# Side-chain swaps in a nanobody against a NifU-like protein

The target was a NifU-like protein from Bacillota: MNEHDKHHAEKEVLDSLHGKYSETVIDHAKNPRNLGSLPKSDGFAQSMSAECGDTLSMWVSVQNDTITRATFWTDGCVPTLASGSITTVLAKGRSVQEAKSISKDEIMEALGGLPEVHEHCAEWAAETLNMAIEDYLELARIKRKNLT

The starting nanobody, numbered sequentially like the target, was: DVQLVESGGGLVQPGGSLRLSCAASGRTDRGPFIGWFRQAPGKEREFVVAIFVNGSTYDAVSLEGRFTISRDNAKNTVYLQINSLRPEDTAVYYCASGAPSRVGGRPTPEDVDYWGQGTLVTVSS

In silico complex, binder last:
Amino acid sequence: MNEHDKHHAEKEVLDSLHGKYSETVIDHAKNPRNLGSLPKSDGFAQSMSAECGDTLSMWVSVQNDTITRATFWTDGCVPTLASGSITTVLAKGRSVQEAKSISKDEIMEALGGLPEVHEHCAEWAAETLNMAIEDYLELARIKRKNLT
Amino acid sequence: DVQLVESGGGLVQPGGSLRLSCAASGRTDRGPFIGWFRQAPGKEREFVVAIFVNGSTYDAVSLEGRFTISRDNAKNTVYLQINSLRPEDTAVYYCASGAPSRVGGRPTPEDVDYWGQGTLVTVSS
């Protein structure tokens, strides 16, 4: 009947994932939070995984030393998508320094774990967030220097 | 923060070819895609082709592969090669950059963060 196309195939792929991943990973892969760019963001980073060649981008907005928004984009698969998604959720509302401390272990715990072969995705997400925050800090330093 | 300036538009005959350029300046690495949209008279802007940070390209299926994008990172410039031009390709062509809000999707106008001012392509007779 309506075996129609992409939606049916996507459902079959996602259903097969329940044997591999936690419910949280599957949820964040099916319904990623904060996916997309953030125009006029305060910090940005883009990195490529040495493991698979995929790309992860993150944007942050900062107000009063607090991450007010975080967004991401990736061309990676389920574990990268879930790691990027949960990392933006963890970052929102934290101070800049607290967000820099978001670790691989914290991301893994929030996801309910990842298979060992995919644990690098959590580390990569933490690193990419840190790079976006460092971009913000460098731009802020330049701005302060120009005011003197 | 990002400025996109198109050039290369003009009047062409059906079956001809044209190459458009988009010169980018500012923090041009802030989005996963840069590409082209077009707007024919009386119609909505529609996606044409984009190149992503990983080098992948995506085009609108309805354009039958006649539109090819390339990038020169040293010049911060992208190019649109248009082949086998048809009268229905008459439109203002816009360079655009941004990020899709869904995985695997082709860019839509809502995904665009920065637009160029556009360059007119007219395909006569």

All structures and binding outcomes described here were computed, not measured.

## 1. Pro32 to Gln and Ser101 to Met

In the starting design, the first template, Pro32 of CDR1 lay against target Trp59 and Trp73, while Ser101 of CDR3 grazed target Leu35 and Gly36. In this candidate, the binder's predicted hold on the target was weaker, and the template stayed. No reliable pose emerged. Proline's rigid ring stacks well on tryptophan, so flexible, polar glutamine may have fitted poorly, although methionine could also have been responsible.

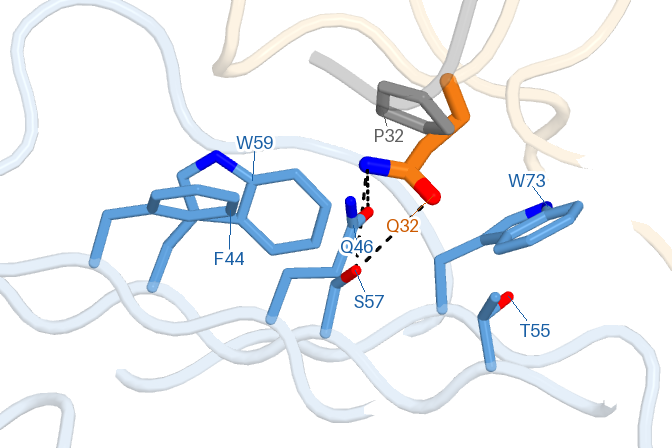
Pro32 to Gln near target Trp59 and Trp73, with the old side chain gray, the new one orange and target residues blue. Dashes in these pictures mark polar contacts in a single prediction; the discussion ignores those that don't recur across predictions.

## 2. Ser101 to Thr and Arg106 to Pro

Binder Ser101 lightly touched target Leu35 and Gly36, and Arg106, also in CDR3, had no lasting contact. With these swaps, predicted binding came out stronger, and the candidate became the template. Thr101 kept the light touch, Pro106 made no stable contact, and binder Val53 lost its packing on target Gln46. The contacts did not explain the gain, though both residues may have stiffened the loop.

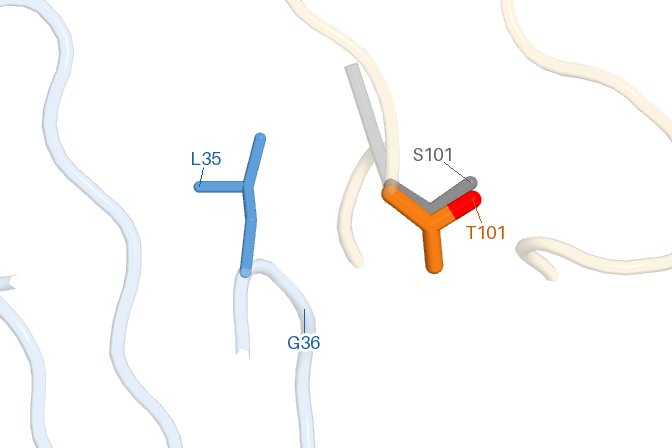
Ser101 to Thr beside target Leu35 and Gly36.

## 3. Arg30 to Tyr and Phe52 to Tyr

Binder Arg30 hydrogen-bonded to target Ser41 and rested on Phe44; Phe52 of CDR2 packed against target Trp73. The swaps seemed to diminish predicted affinity and were dropped. Tyr52 still met Trp73 and binder Val53 regained target Gln46, but Tyr30 held no consistent contact. A stiff ring perhaps could not follow arginine's flexible path to the surface.

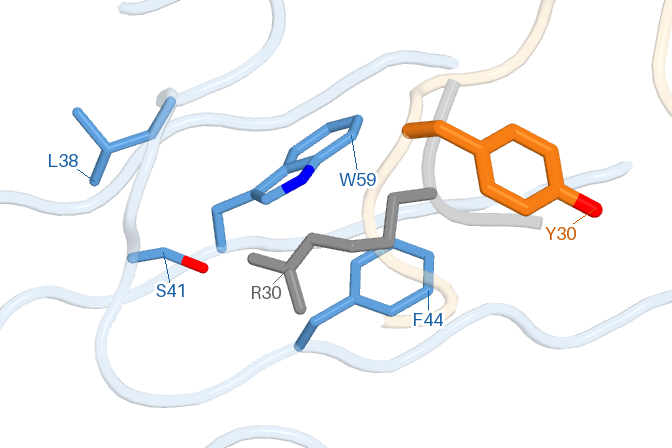
Arg30 to Tyr near target Ser41 and Phe44.

## 4. Arg27 to Ser and Tyr114 to Phe

Binder Arg27 formed a salt bridge with target Asp135, whereas Tyr114 had no regular partner. The prediction placed this candidate about level with the template, which was retained. Neither new residue engaged the target. The lost bridge was apparently worth little, as is common for charge pairs exposed to water.

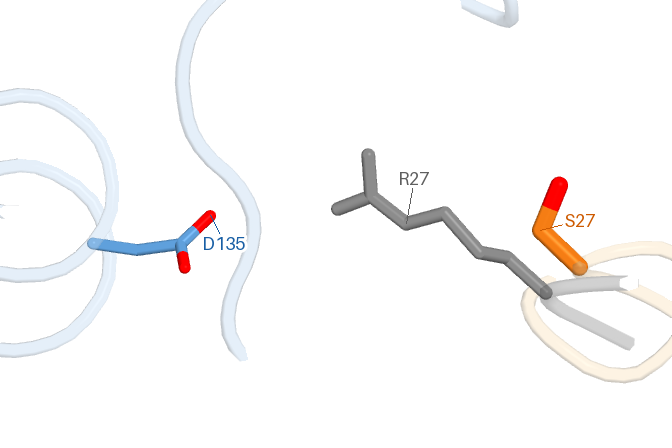
Arg27 to Ser near target Asp135.

## 5. Arg30 to Val and Ala99 to Val

Binder Arg30 reached target Ser41 and Phe44, and Ala99 of CDR3 sat against target Gly36 and Ser37. For this candidate, binding was expected to be far weaker than the template's, and it was discarded. The model could not place it confidently. Valine may have been too short at position 30, too bulky against the target loop at position 99, or both.

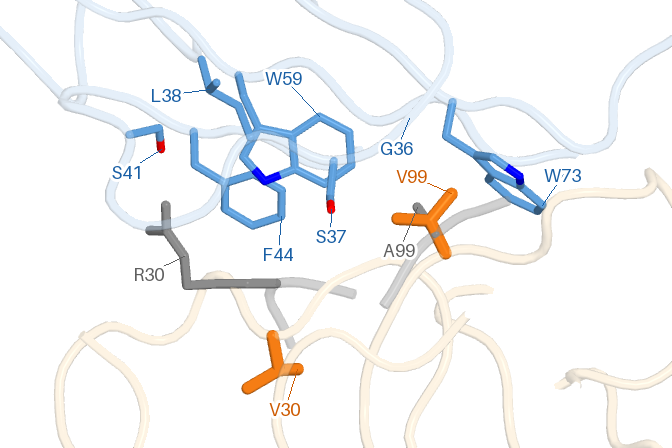
Ala99 to Val and Arg30 to Val, with target Gly36, Ser37, Ser41 and Phe44.

## 6. Pro32 to Asn, Val53 to Leu, Pro100 to Tyr and Thr101 to Phe

Binder Pro32, Val53 and Pro100 all packed on target Trp73, with Pro32 also meeting Trp59 and Val53 meeting Thr55. Binder Thr101 brushed target Leu35 and Gly36. Introduced together, the swaps gave a severely compromised predicted affinity, so the template stood. No dependable pose remained. Replacing three neighbours of one tryptophan probably spoiled the fit around it, but no single swap could be blamed.

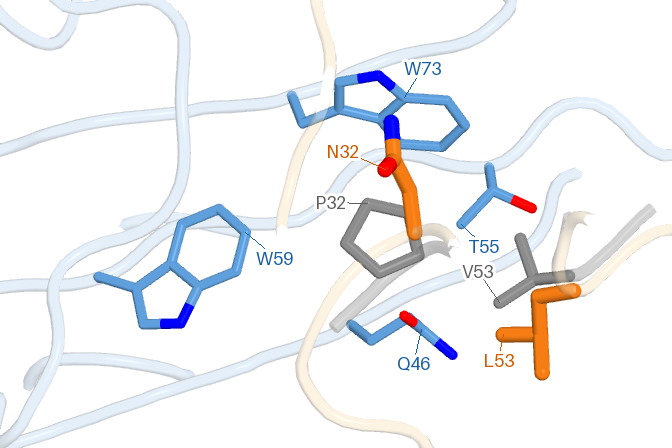
Val53 to Leu and Pro32 to Asn, laid onto the template's pose near target Thr55, Trp59 and Trp73.

## 7. Asp29 to Tyr and Ala99 to Ser

Binder Asp29 skimmed target Phe44 and Gln46, while Ala99 packed on target Gly36 and Ser37. In this candidate, the modelled hold on the target was much weaker, and neither swap was kept. Its position on the target was uncertain. Like valine, serine may have overfilled a space suited to a methyl group, though the large Tyr29 was an equally plausible cause.

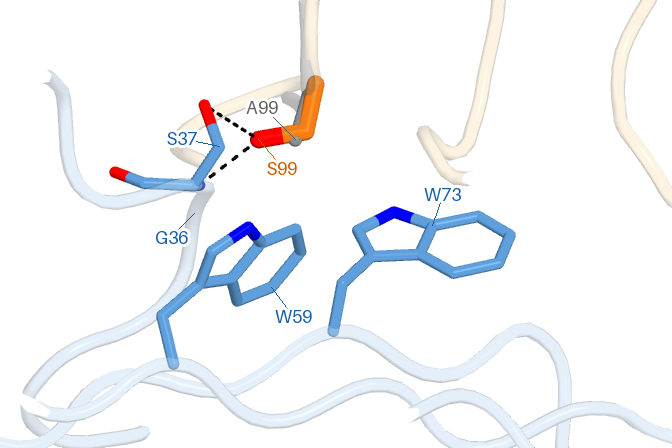
Ala99 to Ser beside target Gly36 and Ser37.

## 8. Arg30 to Tyr and Asn54 to Lys

Binder Arg30 contacted target Ser41 and Phe44, and Asn54 of CDR2 hydrogen-bonded to target Asp75. With these swaps, computed binding came out weaker than for the template, which remained in place. Lys54 formed salt bridges with target Asp54 and Asp75, packed on the latter, and hydrogen-bonded to the backbone of target Gly53. Tyr30 again found no stable contact. Lysine matched this acidic patch chemically, but any benefit apparently fell short of the cost at position 30.

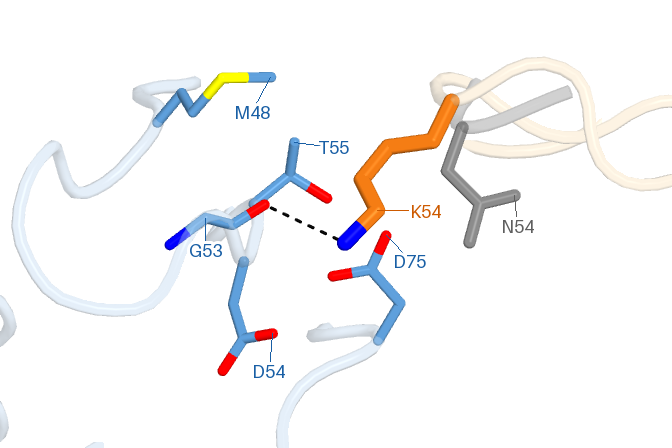
Asn54 to Lys near target Gly53, Asp54 and Asp75.

## 9. Arg102 to Ile and Asp113 to Thr

In CDR3, Arg102 just reached target Leu35, and Asp113 hydrogen-bonded to target Ser37 while packing on Pro39. The pair appeared to lower predicted affinity and was set aside. Both new residues preserved those contacts, but the pose shifted, and binder Asp29 gained a backbone hydrogen bond to target Trp59. The contacts offered no clear reason for the decline.

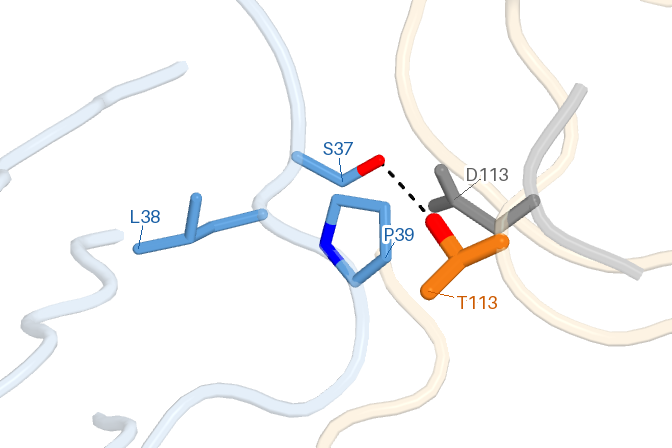
Asp113 to Thr beside target Ser37 and Pro39.

## 10. Pro100 to Ile and Thr101 to Asn

Binder Pro100 rested on target Trp73, and Thr101 lay at the edge of target Leu35 and Gly36. The prediction put this candidate far below the template, and it went no further. No trustworthy pose was found. Removing proline may have cost both ring packing and loop rigidity, although Asn101 could have contributed.

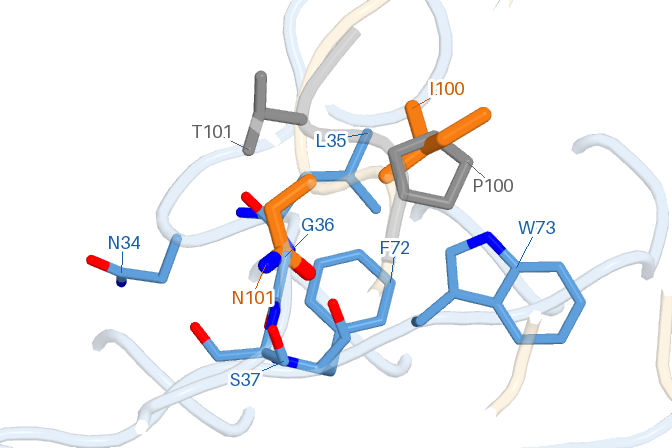
Pro100 to Ile and Thr101 to Asn, laid onto the template's pose near target Leu35, Gly36 and Trp73.

## 11. Arg30 to Phe and Phe52 to Gly

Binder Arg30 met target Ser41 and Phe44, while Phe52 leaned on target Trp73. Binding was expected to be much weaker than the template's, so both swaps were dropped. The complex had no well-defined arrangement. Glycine removed an aromatic partner of Trp73, and phenylalanine may have fitted position 30 as poorly as tyrosine seemed to.

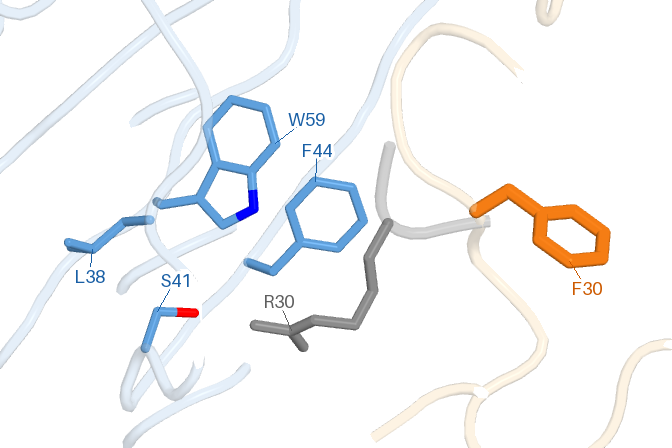
Arg30 to Phe near target Ser41 and Phe44.

## 12. Thr28 to Ile and Gly31 to Gln

Neither Thr28 nor Gly31, both in CDR1, touched the target consistently. Introduced into the binder, the swaps improved predicted affinity, and this candidate became the template. Ile28 remained without a steady partner, and Gln31 only grazed target Ser37. So little contact hardly explained the gain; replacing flexible glycine may have steadied the loop.

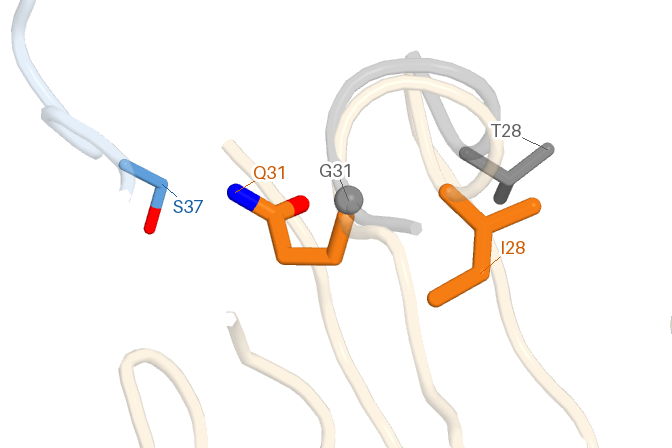
Gly31 to Gln and Thr28 to Ile, with target Ser37.

## 13. Arg30 to Met, Asn54 to Gly, Tyr58 to Lys and Pro109 to Val

In the new template, Arg30 packed on target Phe44 but no longer hydrogen-bonded to Ser41. Binder Asn54 bonded to target Asp75, while Tyr58 and Pro109 made no persistent contact. The candidate's predicted hold was stronger, and all four swaps were carried forward. Met30 kept the packing on Phe44, and the other three had no lasting contacts, so the Asp75 bond was apparently dispensable. Methionine, long and unbranched like arginine but uncharged, plausibly suited the aromatic surface, though its contribution was not isolated.

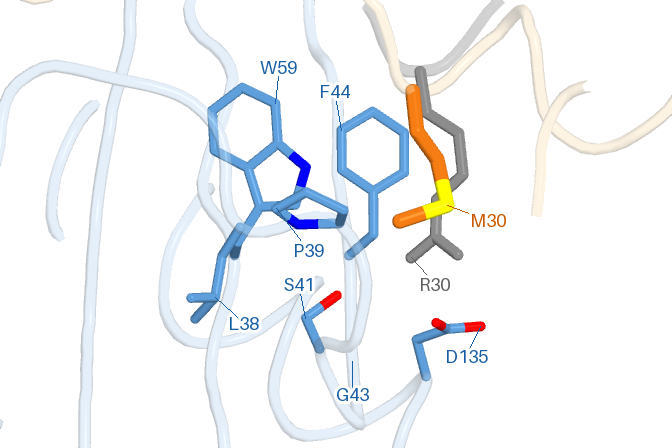
Arg30 to Met near target Ser41, Phe44 and Trp59.

## 14. Met30 to Leu and Thr101 to Leu

Binder Met30 lay on target Phe44, and Thr101 lightly met target Leu35 and Gly36. With two leucines, predicted binding came out far weaker, and the template was kept. No convincing pose resulted. Branched leucine may have lacked methionine's reach and flexibility. Alternatively, position 101 had little room: every candidate with something larger than threonine there had lacked a reliable pose.

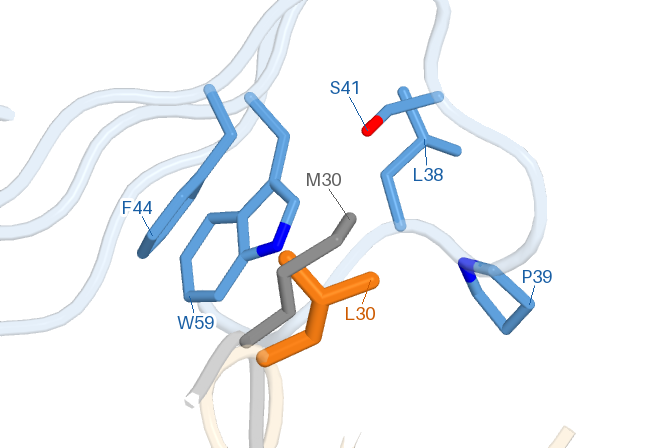
Met30 to Leu near target Phe44 and Trp59.

## 15. Asp29 to Lys and Arg102 to Leu

Binder Asp29 had glancing contact with target Phe44 and Gln46, as Arg102 did with target Leu35. These swaps seemed to diminish predicted affinity greatly and were not adopted. Lys29 lost its contacts, Leu102 still brushed Leu35, and binder Asp113 and Tyr114 both lost their packing on target Pro39, which Tyr114 had acquired by this stage. Since neither of those two had been swapped, the effect probably spread through loop shape or seating.

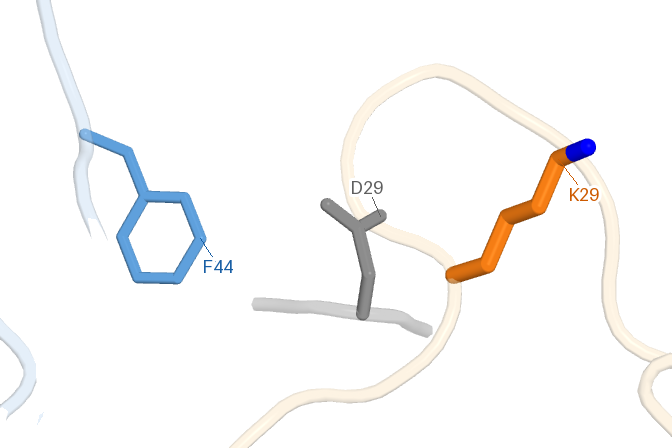
Asp29 to Lys near target Phe44.

## The final design and what the target favored

Candidate 13 was the best overall, with a confidently modelled interface and predicted binding far stronger than the starting design's. It combined Ile28, Met30, Gln31, Gly54, Lys58, Thr101, Pro106 and Val109.

Its sequence was: DVQLVESGGGLVQPGGSLRLSCAASGRIDMQPFIGWFRQAPGKEREFVVAIFVGGSTKDAVSLEGRFTISRDNAKNTVYLQINSLRPEDTAVYYCASGAPTRVGGPPTVEDVDYWGQGTLVTVSS

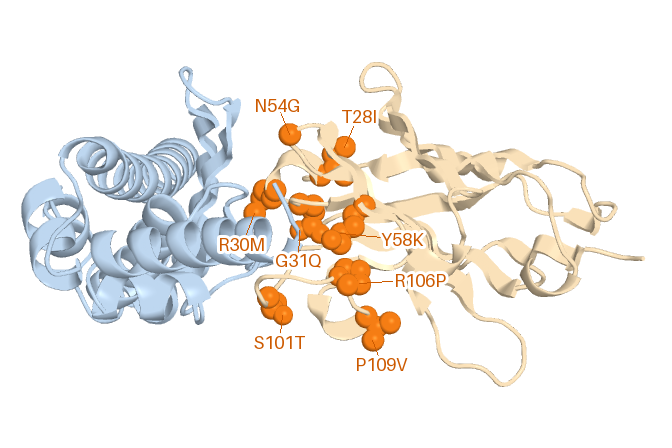
The final complex, with the target pale blue, the binder pale orange and side chains that differ from the start as orange spheres.

The predictions favored close, largely nonpolar packing around target Trp73, supplied by binder Pro32, Phe52, Val53 and Pro100. Binder Pro32 also covered target Trp59, and Val53 met target Thr55. Target Phe44 seemed best served by a long, unbranched side chain at binder position 30, methionine or arginine.

Along CDR3, the favored residues were a small Ala99 against target Gly36 and Ser37, nothing larger than threonine at position 101, and hydrophobic Val103 against target Pro32 and Leu81. Binder Asp113 hydrogen-bonded to target Ser37 and joined Tyr114 on target Pro39. Polar links to target Asp135 and Asp75 appeared expendable.

The predictions argued against rings or branched aliphatic residues at binder position 30, enlarging Ala99, removing Pro32, Pro100 or the ring at position 52, and replacing Asp29 or Arg102 despite their faint contacts. Because every candidate carried several swaps, these preferences remained inferences from combinations.